Substitutions in a nanobody against thymidylate synthase

This site on thymidylate synthase poses a mixed chemical problem: a binder must pair with exposed backbone and cover hydrophobic side chains while accommodating several negatively charged glutamates.

Target sequence: MNSKKLESQILDSSVLVAVSEQVSSDIGGEVVILNLKSGVYHGLNEVGARIWSLIQEAKTVQEVKATLLQEYAVEQEQCDREVQELLQQLQAAELIEVKNETFA

Starting nanobody: QVQLQESGGGLVQPGGSLRLSCAASGFLFRGSSMSWVRQAPGEGREWVSDIKSSGGRTFYADSVKGRFTIARDNVKNTLYLLMDSLKSDDTAVYYCARESMYYFRGEGPDYDHWGQGTQVTVSS

The predicted pose of the binder on its target:
Amino acid sequence: MNSKKLESQILDSSVLVAVSEQVSSDIGGEVVILNLKSGVYHGLNEVGARIWSLIQEAKTVQEVKATLLQEYAVEQEQCDREVQELLQQLQAAELIEVKNETFA
Amino acid sequence: QVQLQESGGGLVQPGGSLRLSCAASGFLFRGSSMSWVRQAPGEGREWVSDIKSSGGRTFYADSVKGRFTIARDNVKNTLYLLMDSLKSDDTAVYYCARESMYYFRGEGPDYDHWGQGTQVTVSS
């Protein structure tokens, strides 16, 4: 998967980095994020907010999933789908960078 | 697969009560915000109530405030709407909906999954 695309593929080994040009605020267990470059507000529910808090320090997708599996008593397949879906939305909103290591 | 299945609708007289249920599966229910939305005949969908995850804050449309109670059971993965003091204007199909984990602020609730609905009819 070395072809150049508009968005990087999100793998379990991918490293997630929240963009620096944003500000976020916790409001009743949800998060509102202002993308400073676009001026757009984004909202995250409680699960989304937890994922967002975890990636304020660089983390792999696998580390995020492992943490959620411990906290939510959820099956692996459900966790995989929900995490992947949210990360794709955050990437499309330009709120995260997805860093994949290349081989060799 | 996300699955939402409503039940508990029916015919009731004005002033009566009903309890709607929505069985949920295939997603992180405990951490998801959930809503009830209704659609009267010939009208658009109207937001009724939402409940934030883990039984947190609840919100109600002015038209149902004080009469309806939203609740959730995170062990059974079930959402409830307790409806009291029902009026003819409450006649509608009631839908359970999952709020998206991600939404644009200022656009209102964004729902990514819906149930098939349950009919509530308030008639004398």
């Amino acid at each position: 998967m070395n072809s150049k695309k508009l968005e990087s593929q999100i793998l379990d080994s991918s490293v997630l980095v929240a963009v620096s040009e944003q500000v976020s605020s916790d409001i009743g267990g949800e998060v509102v994020i202002l993308n400073l470059k676009s001026g757009v507000y984004h909202g995250l529910n409680e699960v989304g907010a937890r994922i967002w808090s975890l990636i304020q320090e660089a983390k792999t997708v696998q580390e995020v999933k492992a943490t959620l599996l411990q906290e939510y008593a959820v099956e692996q397949e459900q966790c995989d789908r929900e995490v992947q879906e949210l990360l794709q939305q955050l990437q499309a909103a330009e709120l995260i960078e997805v860093k994949n290591e290349t081989f060799a | 697969q996300v699955q939402l299945q409503e039940s508990g609708g029916g015919l009731v007289q004005p002033g009566g009560s009903l309890r709607l249920s929505c069985a949920a599966s295939g997603f992180l229910f405990r951490g998801s915000s959930m809503s009830w939305v209704r659609q009267a005949p010939g009208e658009g969908r109207e937001w009724v109530s939402d409940i934030k995850s883990s039984g947190g804050r609840t919100f109600y449309a002015d038209s149902v405030k004080g009469r309806f109670t939203i609740a959730r059971d995170n062990v059974k993965n079930t959402l409830y709407l307790l409806m009291d003091s029902l009026k003819s204007d409450d006649t509608a199909v009631y839908y359970c909906a999952r709020e998206s984990m991600y939404y644009f602020r200022g656009e209102g609730p964004d729902y990514d999954h819906w149930g098939q609905g349950t009919q509530v009819t308030v008639s004398s």

All structures and binding outcomes here come from computation, and none from experiment. Numbering is sequential along each chain. Each candidate carries substitutions in the nanobody's binding loops (CDR1, CDR2 and CDR3) and is compared with the template, the best design so far.

1. Problem: Does Lys52Val with Arg98Lys outperform the template at binding? Solution: No, they are predicted to perform alike, and the template stays. Valine gives up the salt bridge to target Glu30, and lysine only grazes target Glu82, the arginine's former partner. Binder Gly26 gains a backbone hydrogen bond to target Arg81, which may compensate.

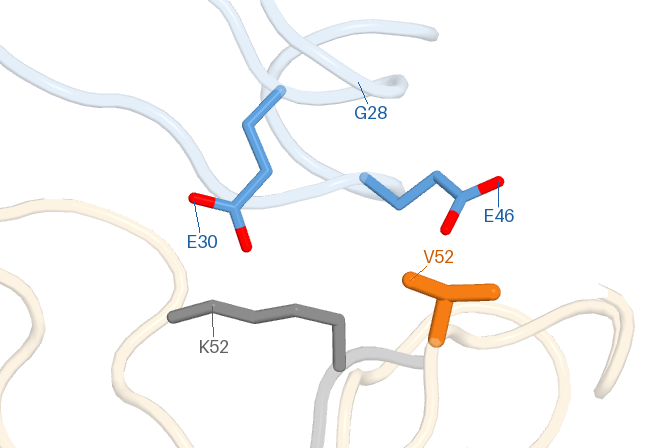
Lys52Val near target Gly28, Glu30 and Glu46, with the old side chain gray, the new one orange and target residues blue. Only one of the repeated predictions is pictured each time, with dashes for its possible hydrogen bonds; only those that persist from model to model count as bonds in the text.

2. Problem: Is Ser54Leu with Tyr102Ala likely to gain or lose affinity? Solution: It is predicted to lose affinity. Binder Tyr102 hydrogen-bonds to target His42 and rests against Leu44 and Gln89, whereas binder Ser54 makes little contact. Losing the ring is the likelier cause, but the candidate cannot be placed reliably and neither substitution is tested alone.

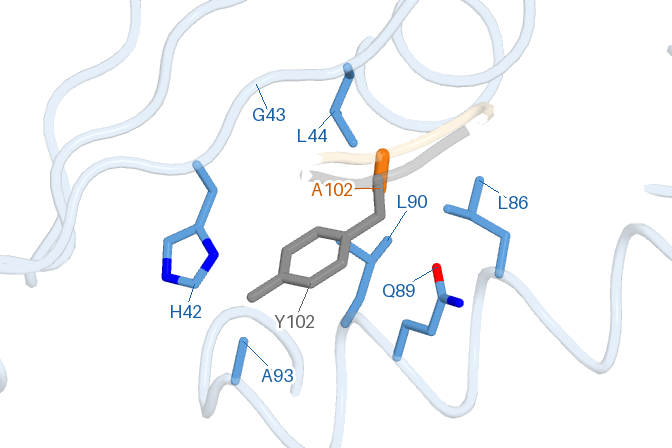
Tyr102Ala near target His42, Leu44 and Gln89.

3. Problem: What is the effect of Ser32Thr with Met101His on binding? Solution: Neutral, by prediction. Binder position 32 stays peripheral. Histidine keeps methionine's backbone bond to target Asn45 and its contact with Val47, trading packing on target Glu82 and Leu86 for hydrogen bonds to Asn45 and Glu82. The polar gains may balance the lost packing.

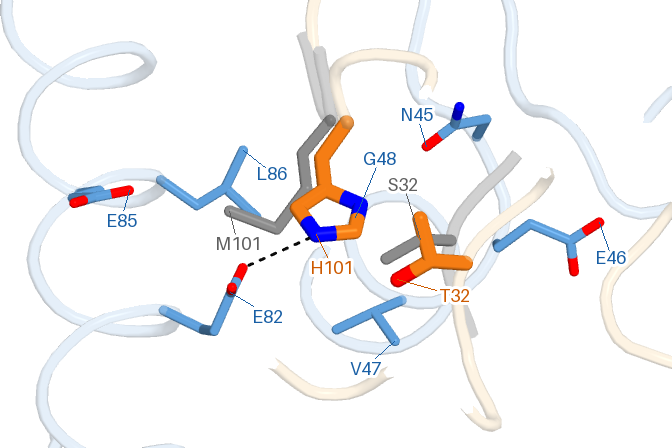
Met101His and Ser32Thr near target Asn45, Val47 and Glu82.

4. Problem: Does Tyr103Phe bind better than the template? Solution: No, modelled binding is similar. Removing the hydroxyl ends a hydrogen bond to target Glu30, while the backbone bond to Gly43 and packing on Gly43 and Leu44 persist. Two packing contacts elsewhere also go, yet the hydroxyl appears dispensable.

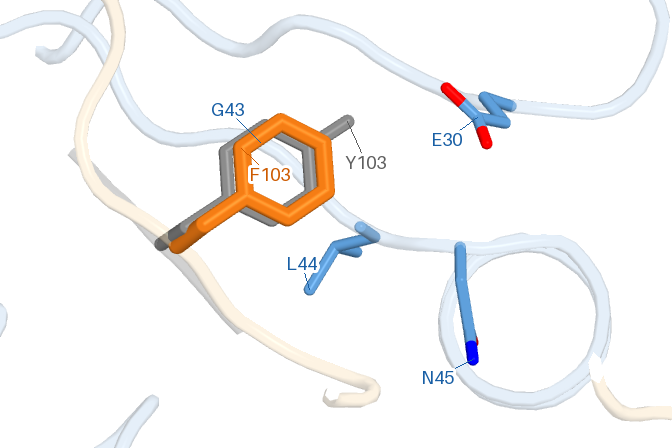
Tyr103Phe near target Glu30, Gly43 and Leu44.

5. Problem: Should Arg98Tyr raise or lower affinity? Solution: It is expected to lower it. Neutral tyrosine cannot replace this CDR3 arginine's salt bridge to target Glu82, and no dependable pose emerges. Since candidate 1 tolerates lysine without that bridge, lost positive charge or added ring bulk may matter more than the bridge itself.

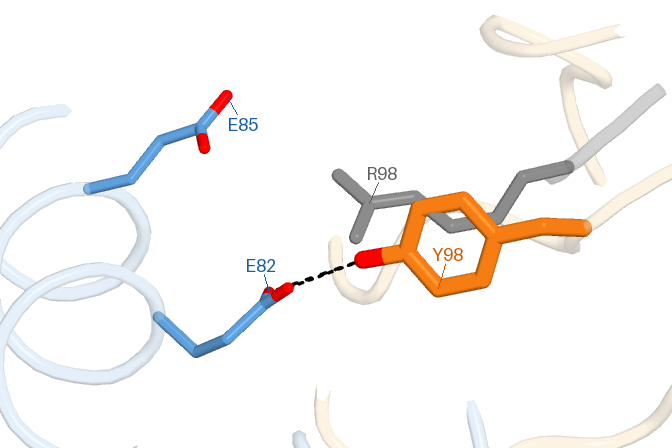
Arg98Tyr near target Glu82 and Glu85.

6. Problem: How does Ser53Phe with Ser54Gly affect binding? Solution: Negatively, in the prediction. Binder Ser53 in CDR2 hydrogen-bonds to target Glu46 and lies against it. A rigid ring may fit poorly there, or the adjacent glycine may loosen the loop, but the modelled complex is too uncertain to tell.

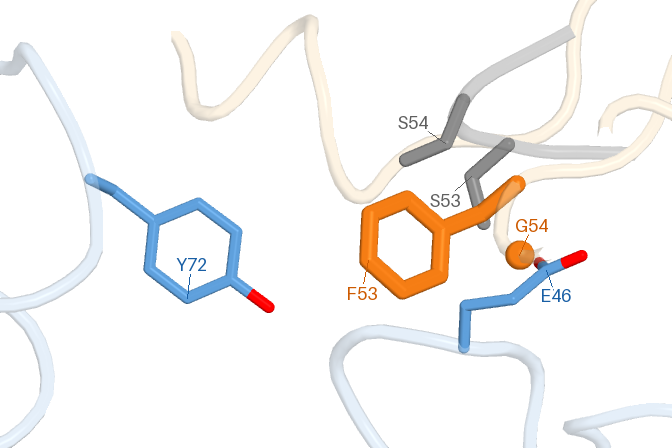
Ser53Phe and Ser54Gly near target Glu46 and Tyr72.

7. Problem: Does Ser32Tyr with Ser33Lys outperform the template? Solution: No, predicted binding is about equal. Tyrosine leans on target Glu82 and hydrogen-bonds to it, and binder Gly26 bonds to target Arg81. Lysine loses serine's hydrogen bond to target Glu30 without forming a salt bridge, so gains and losses may cancel.

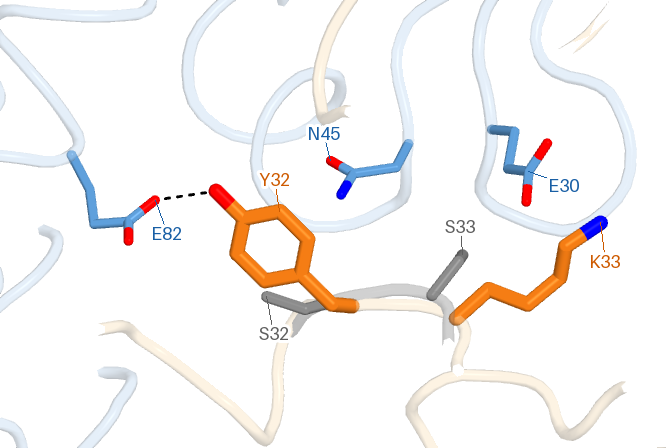
Ser32Tyr and Ser33Lys near target Glu30, Asn45 and Glu82.

8. Problem: Is Tyr103Thr with Arg105Leu likely to gain or lose affinity? Solution: Likely neither, as computed affinity holds. Threonine gives up tyrosine's packing and its bond to target Glu30, while leucine adds contact with target His42 and Gly43. Both backbone bonds, to target Gly43 and Tyr41, survive, suggesting that this stretch of CDR3 relies mainly on backbone pairing.

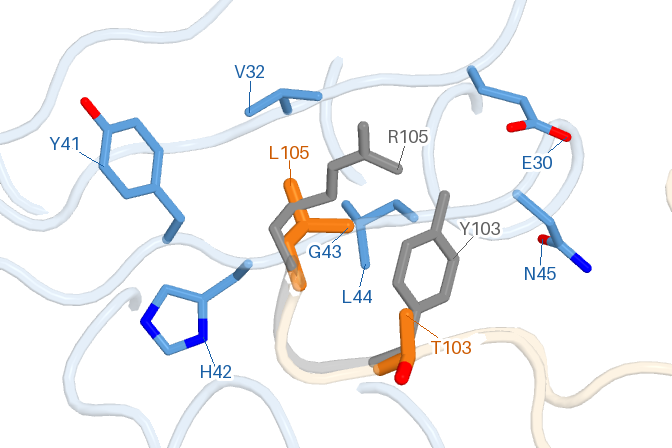
Arg105Leu and Tyr103Thr near target Val32, Tyr41, His42 and Gly43.

9. Problem: What is the effect of Ser53Leu on binding? Solution: Neutral, as modelled. Leucine still lies against target Glu46 and now hydrogen-bonds to it through the backbone, perhaps standing in for the hydroxyl. Binder Leu28 and Gly31 lose contacts with target Val47 at no evident net cost.

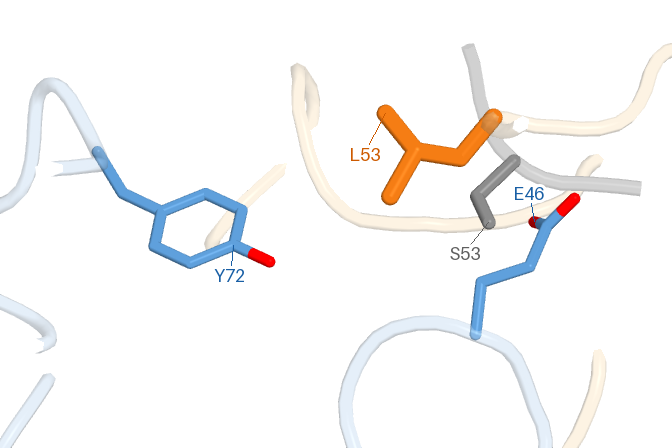
Ser53Leu near target Glu46 and Tyr72.

10. Problem: Does Ser53Gly outperform the template? Solution: Yes, predicted binding is far better, and this becomes the template. Glycine hardly meets target Glu46, but the backbone of binder Ser54 now bonds to it. Binder Glu99 no longer sits near the like-charged target Glu30, although binder Lys52 loses its salt bridge and Gly31 its backbone bond. Glycine's flexibility may let CDR2 settle more favorably.

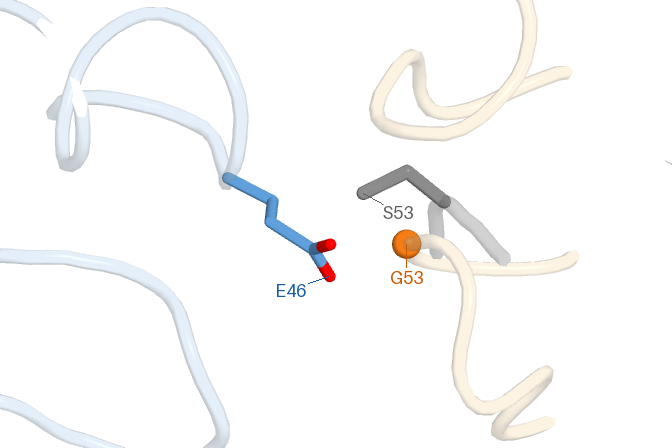
Ser53Gly near target Glu46.

11. Problem: Should Gly26Leu with Gly31Tyr raise or lower affinity? Solution: It is expected to lower it sharply. In CDR1, Gly26 skims target Gln78 and Arg81, while Gly31 skims target Glu46, Val47 and Tyr72. Large side chains may not fit, but without a trustworthy pose or separate tests the cause stays open.

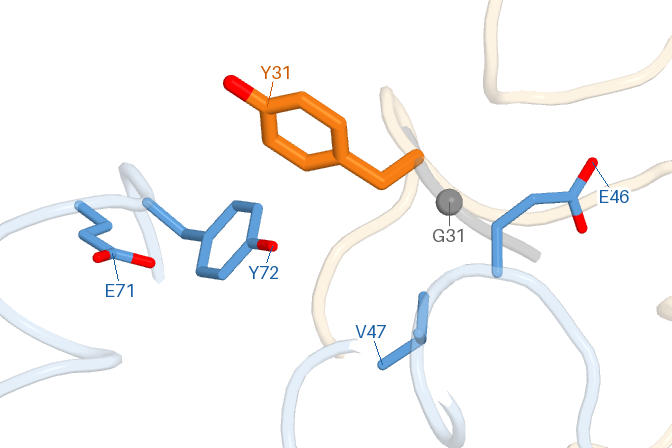
Gly31Tyr near target Glu46, Val47 and Tyr72.

12. Problem: What is the effect of Arg98Phe with Tyr103Trp? Solution: Strongly negative for predicted binding. Phenylalanine removes the charge that pairs with target Glu82, echoing candidate 5. Tryptophan may also crowd target Gly43 and Leu44, where tyrosine rests, though the new contacts cannot be reliably modelled.

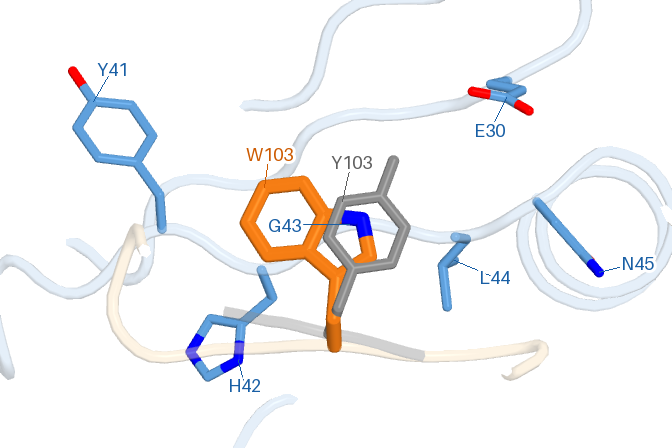
Tyr103Trp near target Glu30, Gly43 and Leu44.

13. Problem: Does Ser33Arg with Ser100Trp bind better than the template? Solution: No, it is predicted to bind far worse. Arginine, like serine, only brushes target Glu30 and Asn45. Tryptophan turns a marginal position into one touching target Glu82, Glu85, Leu86 and Gln89, and new hydrogen bonds appear there and elsewhere. These richer contacts do not explain the decline.

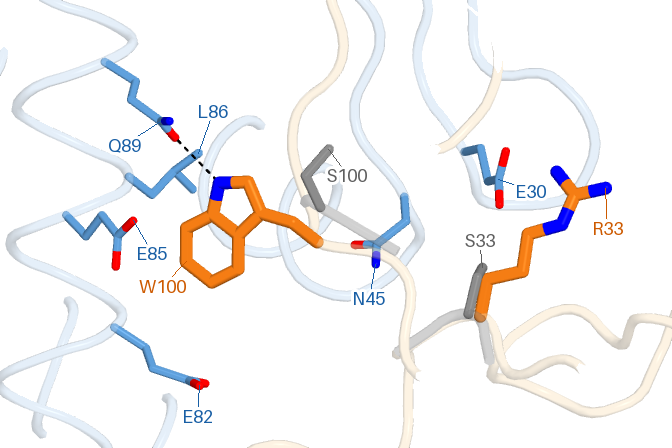
Ser100Trp and Ser33Arg near target Glu30, Glu82, Leu86 and Gln89.

14. Problem: Is Tyr103Ser with Phe104Ile likely to gain or lose affinity? Solution: It is predicted to gain, and both substitutions enter the template. Serine keeps only the backbone bond to target Gly43, and isoleucine loses phenylalanine's packing on target Val40 and His42. Binder Arg105 now rests on target His42 and Gly43, so smaller neighbors may help CDR3 lie along the strand.

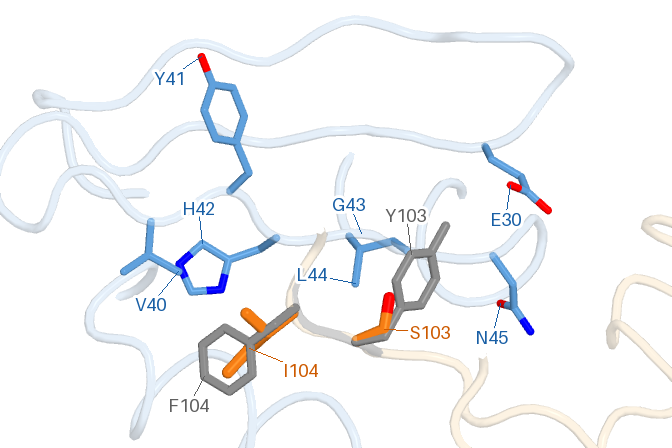
Tyr103Ser and Phe104Ile near target Val40, His42 and Gly43.

15. Problem: What is the effect of Leu28Ile with Ser100Pro? Solution: Positive for computed binding, and both are carried forward. Isoleucine keeps leucine's contacts with target Val47, Tyr72, Val74 and Glu82. Proline makes little contact, but binder Met101 now reaches target Gly48, and binder Tyr102 reaches target Leu90. Proline may steady CDR3, although either substitution could be responsible.

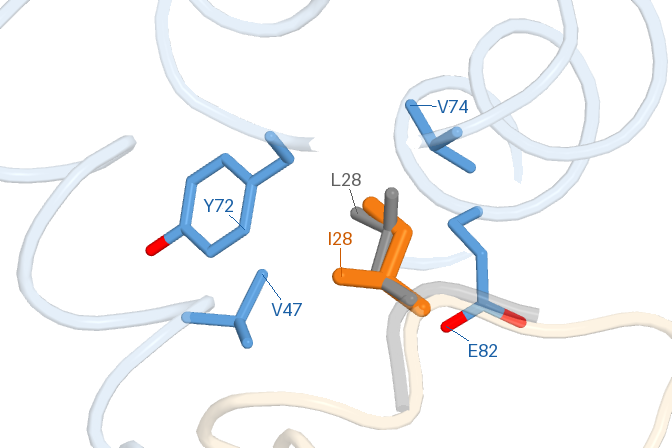
Leu28Ile near target Val47, Tyr72, Val74 and Glu82.

16. Problem: Does Ser54Arg with Ser103Gly outperform the template? Solution: No, it is predicted to underperform. Backbone bonds to target Glu46 and Gly43 remain, but arginine loses serine's side-chain bond to Glu46 despite its complementary charge. That loss, or extra flexibility from glycine in CDR3, may account for the result.

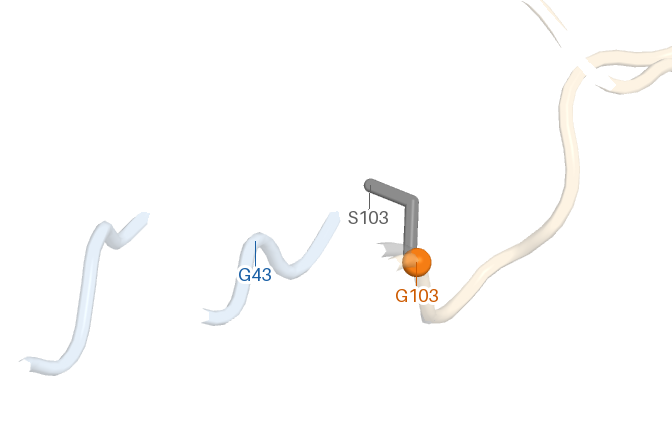
Ser103Gly near target Gly43.

17. Problem: Should Gly31Ser raise or lower affinity? Solution: It is expected to lower it greatly. Serine presses on target Val47, which glycine only skims. Binder Ile28 and Tyr102 lose packing on target Glu82 and Leu90 respectively, and binder Ser54 loses its backbone bond to target Glu46. Even a small side chain here seems to unsettle all three loops.

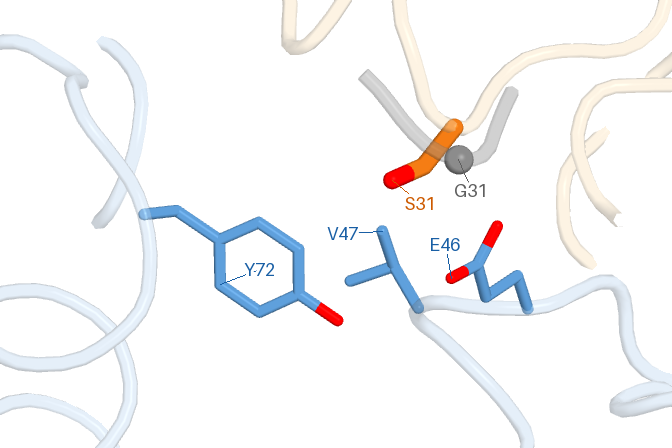
Gly31Ser near target Glu46, Val47 and Tyr72.

18. Problem: What is the effect of Pro100Thr with Tyr102Glu? Solution: Strongly negative for modelled binding. Glutamate keeps the hydrogen bond to target His42 but loses tyrosine's packing on His42 and Leu90, while threonine stays peripheral. Binder Arg98 gains a salt bridge to target Glu85, but binder Ser33, Arg57 and Met101 lose contacts. Charge beside leucines, a looser loop or both may be the cause.

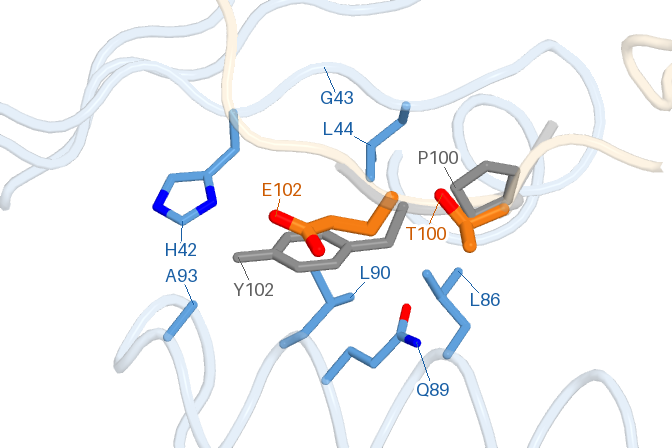
Tyr102Glu and Pro100Thr near target His42, Leu44, Gln89 and Leu90.

The best design overall is candidate 15, predicted to bind far better than the start. It carries Leu28Ile, Ser53Gly, Ser100Pro, Tyr103Ser and Phe104Ile.

Final nanobody: QVQLQESGGGLVQPGGSLRLSCAASGFIFRGSSMSWVRQAPGEGREWVSDIKGSGGRTFYADSVKGRFTIARDNVKNTLYLLMDSLKSDDTAVYYCAREPMYSIRGEGPDYDHWGQGTQVTVSS

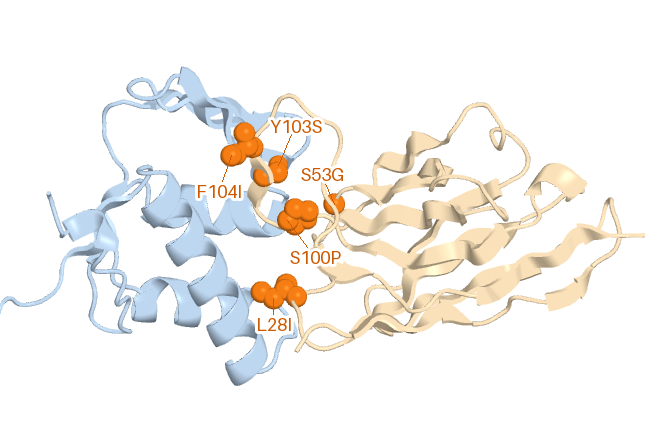
The final complex, with the target pale blue, the binder pale orange and side chains that differ from the start as orange spheres.

The predictions favor a CDR3 whose backbone at positions 101, 103 and 105 pairs with target Asn45, Gly43 and Tyr41. Side chains at those positions can vary, while an aromatic Tyr102 appears to suit the patch formed by target His42, Leu44 and Leu90. Binder Ser103 with Ile104 is favored as a pair, as is Pro100 with Ile28, whose aliphatic side chain covers target Val47, Tyr72 and Val74.

Elsewhere on the binder, the predictions favor glycine at 31 and 53, a small hydrogen-bonding residue at 54 facing target Glu46, and a positive charge at 98 near target Glu82. They disfavor a side chain at 31 and an aromatic ring at 98. Less certainly, because the evidence comes from paired substitutions, they also argue against removing the ring at 102 or placing tryptophan at 100 or 103.